Designing a minibinder against an HTH cro/C1-type protein

The target is a helix-turn-helix (HTH) cro/C1-type domain-containing protein from Pseudomonadota. The site spans its N-terminal tail, nearby helices and loops, and a long C-terminal helix. An 85-residue, three-helix minibinder meets it mainly through its third helix.

Target sequence: MHLRLIMEIHDKIRVMREINQWSQEDMAEKLDMSPTGYAKIEHGKTNLTIEKLKQIAQIFNIDVVELIASQDKSFFFSIGDNTNNHNYIVPNQALAMENEKLRLLLEAKENEIGALKEIITLLKSQAK

Starting binder: NEEIIKIVLQIAEVGEKMIEEKKKGGDVSELIDAINDLLDKLEEPIENNPELDPEVKRKLLKAIFRLIMSIQAKLFIIEEELENQ

All structures and effects here are a model's predictions, unverified by measurement. Each candidate makes swaps in the incumbent, the best binder so far, and is compared with it.

The first candidate combines Val8→Ile, Phe65→Tyr, Arg66→Tyr and Glu81→Tyr. Val8 touches target Ile119, Phe65 nestles around target Val15, Arg66 pairs with target Glu66 and Glu118, and Glu81 lies near target Glu98. Predicted affinity decreases. Tyr65 adds a hydrogen bond to the backbone of target Lys12, but Tyr66 forfeits the salt bridges, plausibly the greater cost.

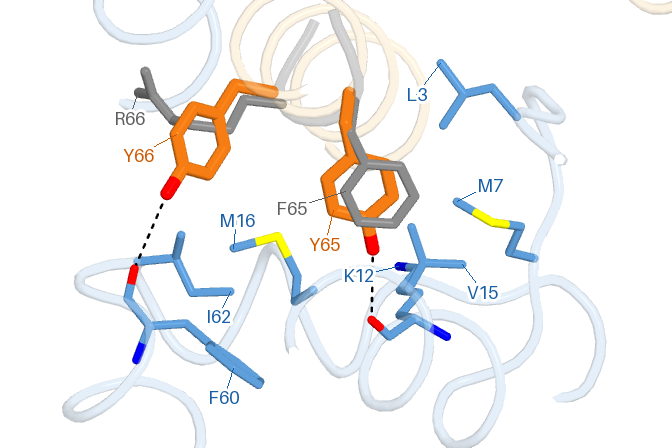
Phe65→Tyr and Arg66→Tyr near target Lys12, Met16 and Ile62, with old side chains gray, new ones orange and target residues blue. In every panel, a dashed line is a polar contact in that particular model; some don't hold up in repeat predictions, and the text doesn't count them.

Ile35→Leu alters a residue resting on target Leu5. With it in place, predicted binding rises, and this becomes the incumbent. Leucine keeps the same partner, and its different branching may fit better or favor the binder's helix.

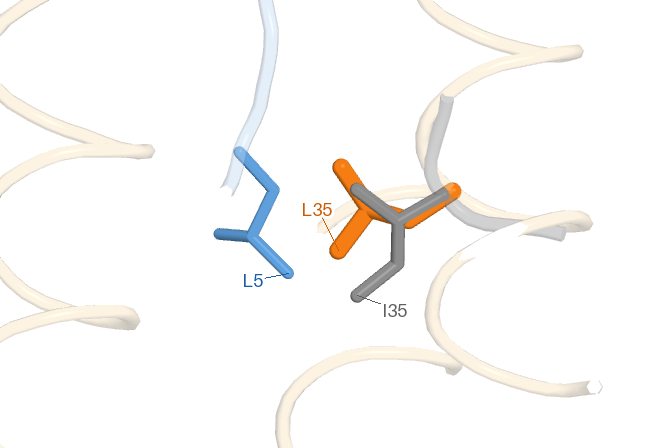
Ile35→Leu beside target Leu5.

Next come Leu35→Glu, Leu67→Ser, Ile71→Lys and Phe76→Met. Leu35 and Ile71 touch target Leu5, Leu67 meets target Glu112 and Leu116, and Phe76 lies against target Ile68, Ala69, Ser70 and Phe76. If tested, this should come out level with the incumbent, which stays. Glu35 and Lys71 still reach target Leu5, perhaps through their hydrocarbon stems, while Ser67 only grazes the target.

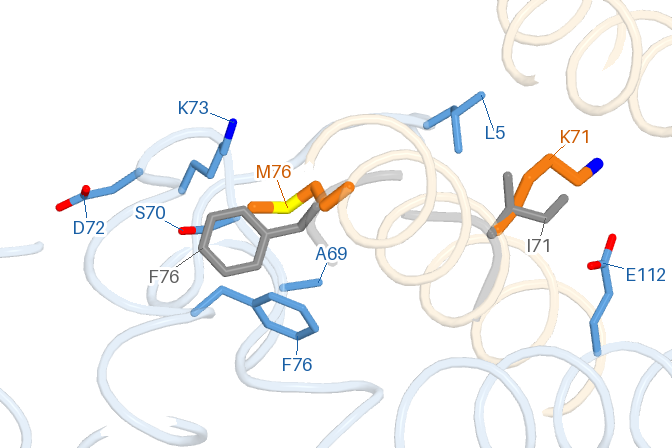
Phe76→Met and Ile71→Lys near target Leu5, Lys73 and Phe76.

Phe76→Ala alone removes the ring lying against target Ile68, Ala69, Ser70 and Phe76. The variant shows poorer predicted binding. Alanine reaches only the last two, so lost packing is the likely cause in this setting.

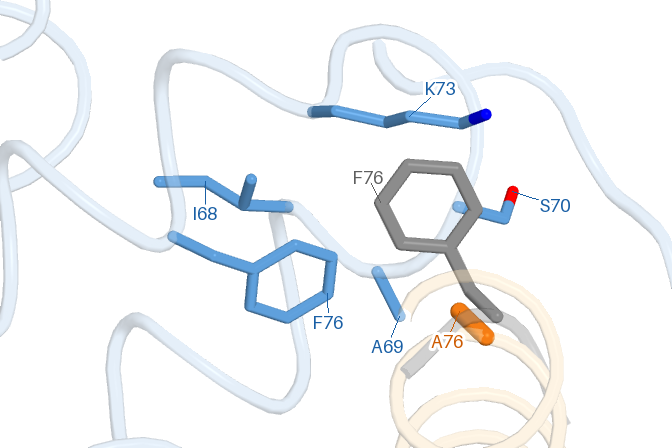
Phe76→Ala beside target Ile68, Ala69, Ser70 and Phe76.

Another candidate joins Asn36→Leu, Ala63→Glu, Arg66→Glu and Ile71→Val. Asn36 hydrogen-bonds to the backbone of target Leu5, which Ile71 also touches, while Ala63 and Arg66 both contact target Glu118. The predicted binding outlook is strongly negative. The model cannot place the binder reliably, so new contacts are unknown, but adding acids beside target glutamates probably causes repulsion.

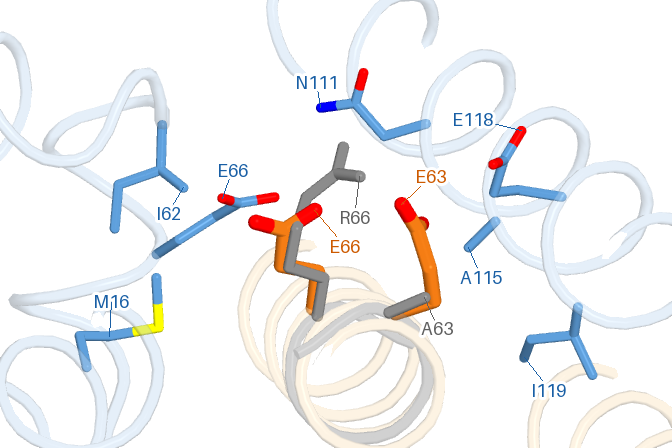
Arg66→Glu and Ala63→Glu with target Glu66, Glu118 and Ile119.

Arg58→Lys changes a residue leaning on target Ile19. Introducing it is expected to lower binding. Lysine keeps the charge and the contact, and adds target Asn20, so the local contacts don't explain the drop.

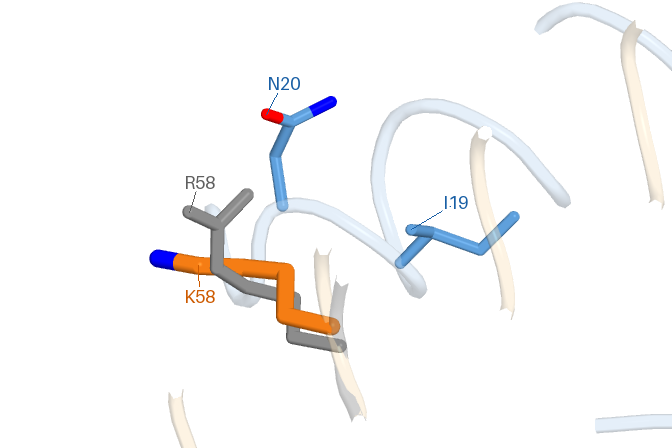
Arg58→Lys beside target Ile19 and Asn20.

Glu16→Ser removes an acid close to target Glu112. Predicted affinity is maintained, and the swap is not kept. Serine makes no lasting contact, suggesting that the like charges cost little.

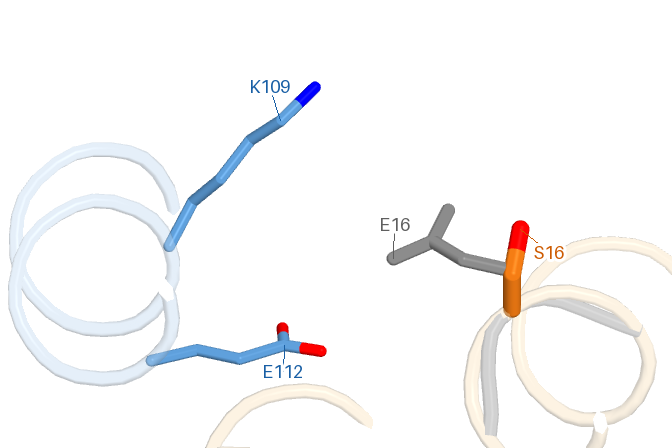
Glu16→Ser near target Lys109 and Glu112.

Leu61→Trp enlarges a residue touching target Met1. With tryptophan in place, modelled binding falls. The ring also reaches target Leu3, but binder Phe76 loses target Ile68, so the bulk may shift the fit.

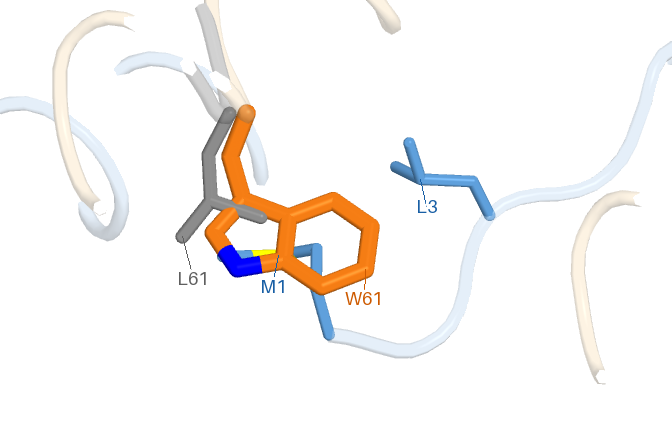
Leu61→Trp beside target Met1 and Leu3.

Ser70→Ala is paired with Phe76→Ala. Binder Ser70 sits against target Asn111 and Glu112, and the ring covers target Ile68, Ala69, Ser70 and Phe76. This pair should come out far behind the incumbent. Ala70 keeps its neighbors, while Ala76 retains only target Phe76. The predicted loss exceeds that of Phe76→Ala alone, suggesting that serine's hydroxyl suits this polar spot.

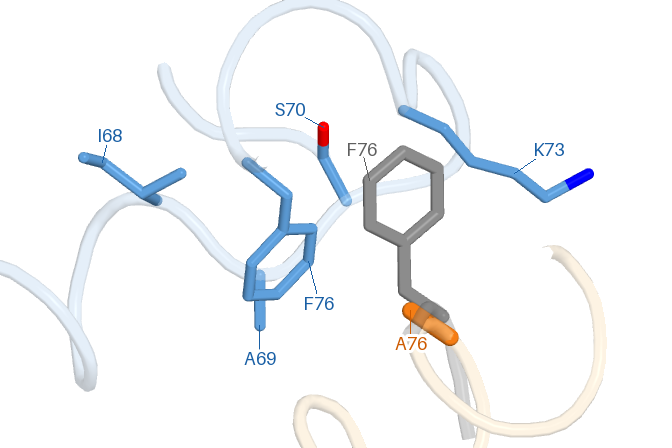
Phe76→Ala near target Ile68, Ser70 and Phe76.

Lys59→Pro replaces a residue resting on target Leu122. The variant shows weaker computed binding. Proline keeps that contact, but lacks a backbone NH and may distort the binder's third helix.

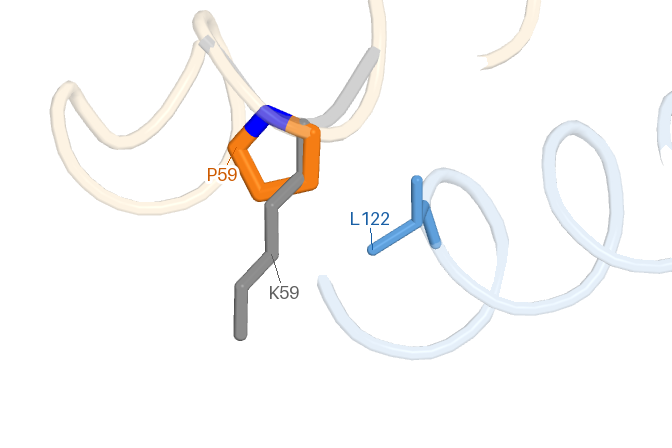
Lys59→Pro beside target Leu122.

Ile5→Val, Lys62→Glu, Met69→Phe and Glu81→Gln arrive together. Ile5 touches target Leu123, Lys62 meets target Met16 and hydrogen-bonds to the backbone of target Phe60, Met69 touches target Lys12 and Glu66, and Glu81 is near target Glu98. The predicted outlook is much poorer. Phe69 adds target Met16, but Glu62 loses the hydrogen bond, one possible culprit.

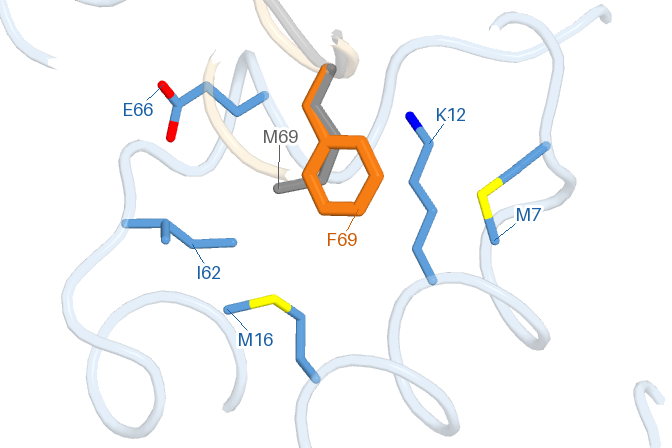
Met69→Phe near target Lys12, Met16 and Glu66.

Lys17→Glu and Arg66→Lys follow. Lys17 has no stable target contact, whereas Arg66 forms salt bridges with target Glu66 and Glu118. Introducing both is predicted to reduce binding. Lys66 still touches target Ile62 and Glu66 but makes neither bridge, hinting that arginine's reach matters, though Glu17 could contribute.

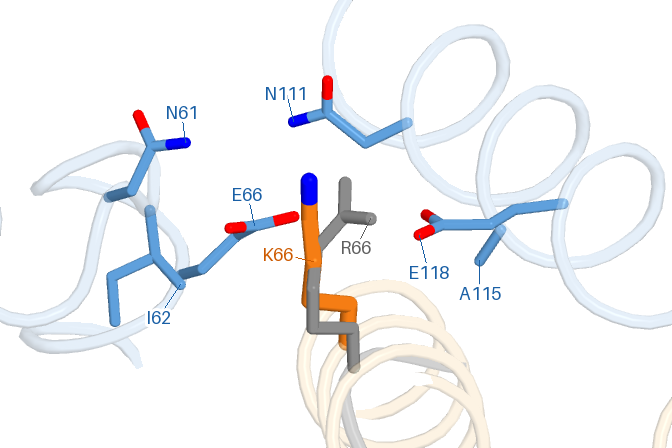
Arg66→Lys near target Ile62, Glu66 and Glu118.

The next swaps are Leu52→Phe, Ile64→Leu, Gln72→Arg and Phe76→Tyr. Leu52 touches target Gln126, Ile64 meets target Ile119, Gln72 hydrogen-bonds to target Lys12 and the Met7 backbone, and Phe76 lies by target Ser70 and Phe76. Expected affinity decreases. Tyr76 bonds to the backbone of target Lys73, but that may not offset Arg72's lost hydrogen bonds and looser packing at Phe52 and Leu64.

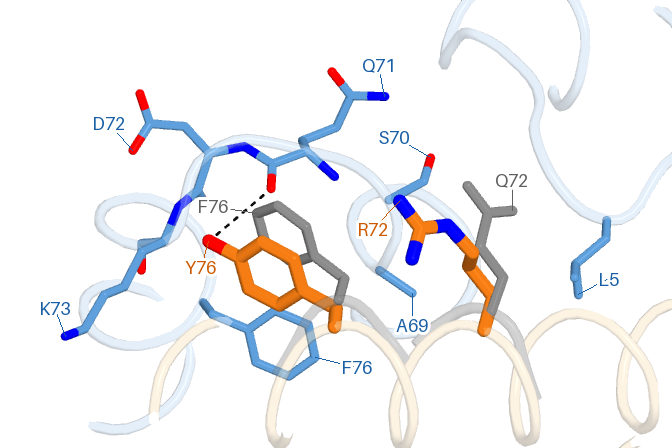
Phe76→Tyr and Gln72→Arg near target Leu5, Ser70 and Lys73.

Leu61→Ala trims the residue touching target Met1. With alanine in place, predicted binding stays level, and the incumbent remains. Ala61 meets target Ile19 instead, so this position seems not to need bulk.

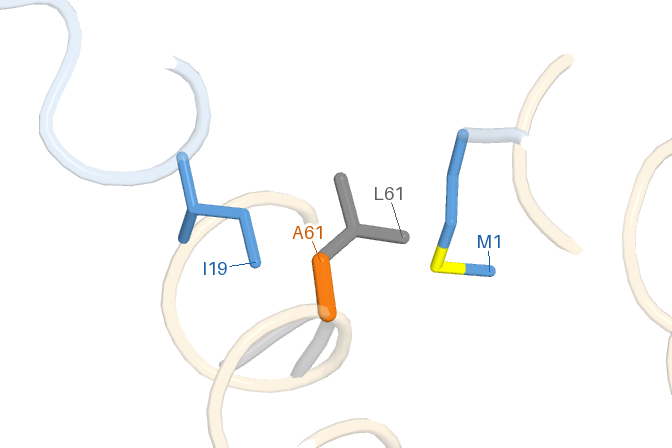
Leu61→Ala near target Met1 and Ile19.

Asp53→Ser comes with Lys74→Arg. Asp53 brushes target Gln126, while Lys74 lies along target Leu105, Ala108 and Lys109 and pairs with target Glu112. If tested, this should come out ahead, so it becomes the incumbent. Ser53 makes no steady contact, and Arg74 keeps lysine's partners while approaching target Lys109's charge. Arginine may hold the salt bridge better, but neither swap is isolated.

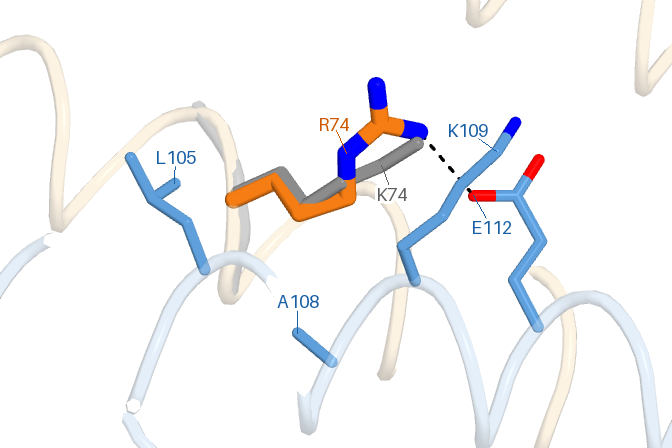
Lys74→Arg beside target Leu105, Ala108, Lys109 and Glu112.

Another candidate carries Asn1→Ser, Ile5→Leu, Phe76→Ala and Asn84→His. Asn1 hydrogen-bonds to the backbone of target Leu123, Ile5 touches that leucine, Phe76 covers target Ile68, Ala69, Ser70 and Phe76, and Asn84 grazes target Lys101. It shows better predicted binding and takes over. Leu5 keeps its partner and binder Leu60 gains target Leu122, but Ser1 loses the hydrogen bond, Ala76 retains only target Ser70, and binder Arg66 releases target Glu118. These contacts don't explain the gain; the other swaps may offset the missing ring.

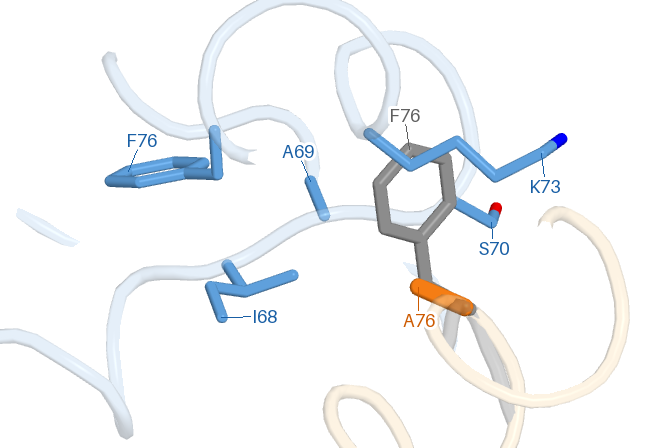
Phe76→Ala near target Ala69, Ser70 and Phe76.

Val56→Thr, Lys62→Thr, Leu67→Tyr and Arg74→Tyr are tried together. Val56 touches target Gln126, Lys62 bonds to the backbone of target Phe60, Leu67 meets target Glu112 and Leu116, and Arg74 pairs with target Glu112. The predicted outlook is sharply negative. Thr56 gains a hydrogen bond to target Gln126, but Thr62 loses lysine's bond and Tyr74 the salt bridge, likely outweighing it.

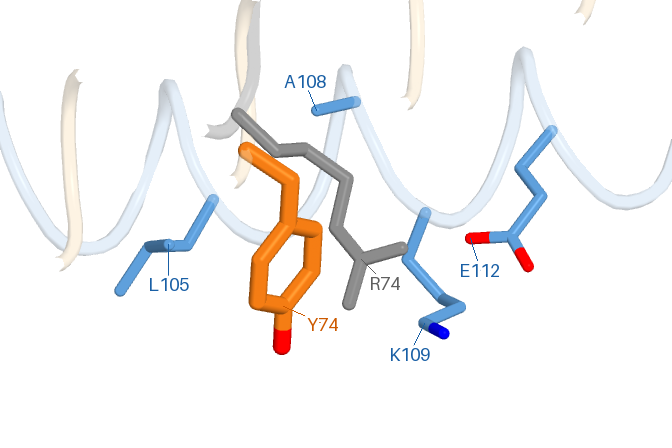
Arg74→Tyr beside target Leu105, Lys109 and Glu112.

Glu51→Tyr accompanies Ser70→Leu. Glu51 skims target Gln126, and Ser70 sits against target Asn111 and Glu112. Introducing them is expected to lower binding greatly. Tyr51 remains peripheral, while Leu70 also reaches target Glu66 and Ala108. As with alanine, a nonpolar residue probably suits these surroundings poorly.

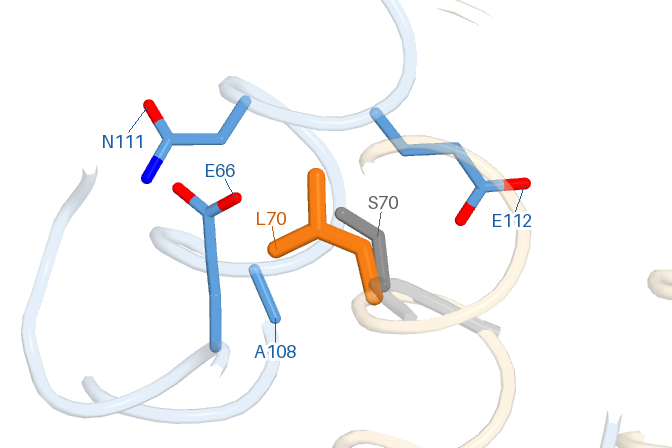
Ser70→Leu among target Glu66, Ala108, Asn111 and Glu112.

The best design carries Asn1→Ser, Ile5→Leu, Ile35→Leu, Asp53→Ser, Lys74→Arg, Phe76→Ala and Asn84→His. It is predicted to bind far better than the start, with a confidently modelled interface.

Final binder: SEEILKIVLQIAEVGEKMIEEKKKGGDVSELIDALNDLLDKLEEPIENNPELSPEVKRKLLKAIFRLIMSIQARLAIIEEELEHQ

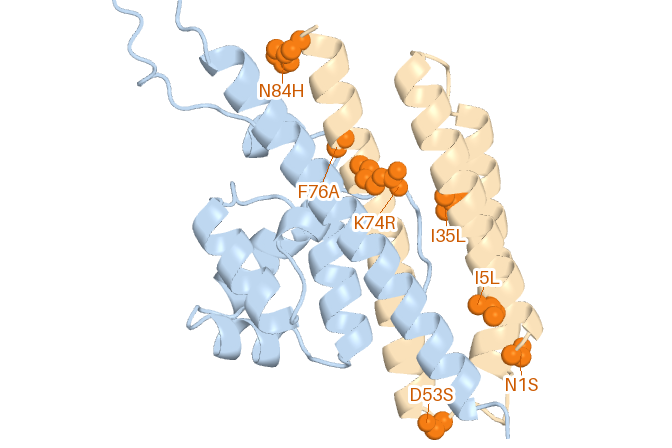
The whole final complex, target pale blue and binder pale orange, with side chains that differ from the start as orange spheres.

The predictions favor a binder with hydrophobic contacts at several points: Leu35 on target Leu5, Phe65 among target Leu3, Met7, Val15, Met16 and Ile19, and Leu5, Val8, Leu60 and Ile64 along target Ile119 and Leu123. Of these, only Leu35 is shown to help by a lone swap.

They also favor binder Arg66 and Arg74 facing target Glu66 and Glu112, Lys62 and Gln72 as hydrogen-bond partners, and a small polar Ser70, though this evidence comes from combined swaps. Binder position 16 tolerates serine and 61 tolerates alanine, while the need for a ring at 76 depends on context. The predictions argue against lysine at binder position 58, proline at 59, tryptophan at 61, nonpolar residues at 70 and, less certainly, acids at 62, 63 and 66.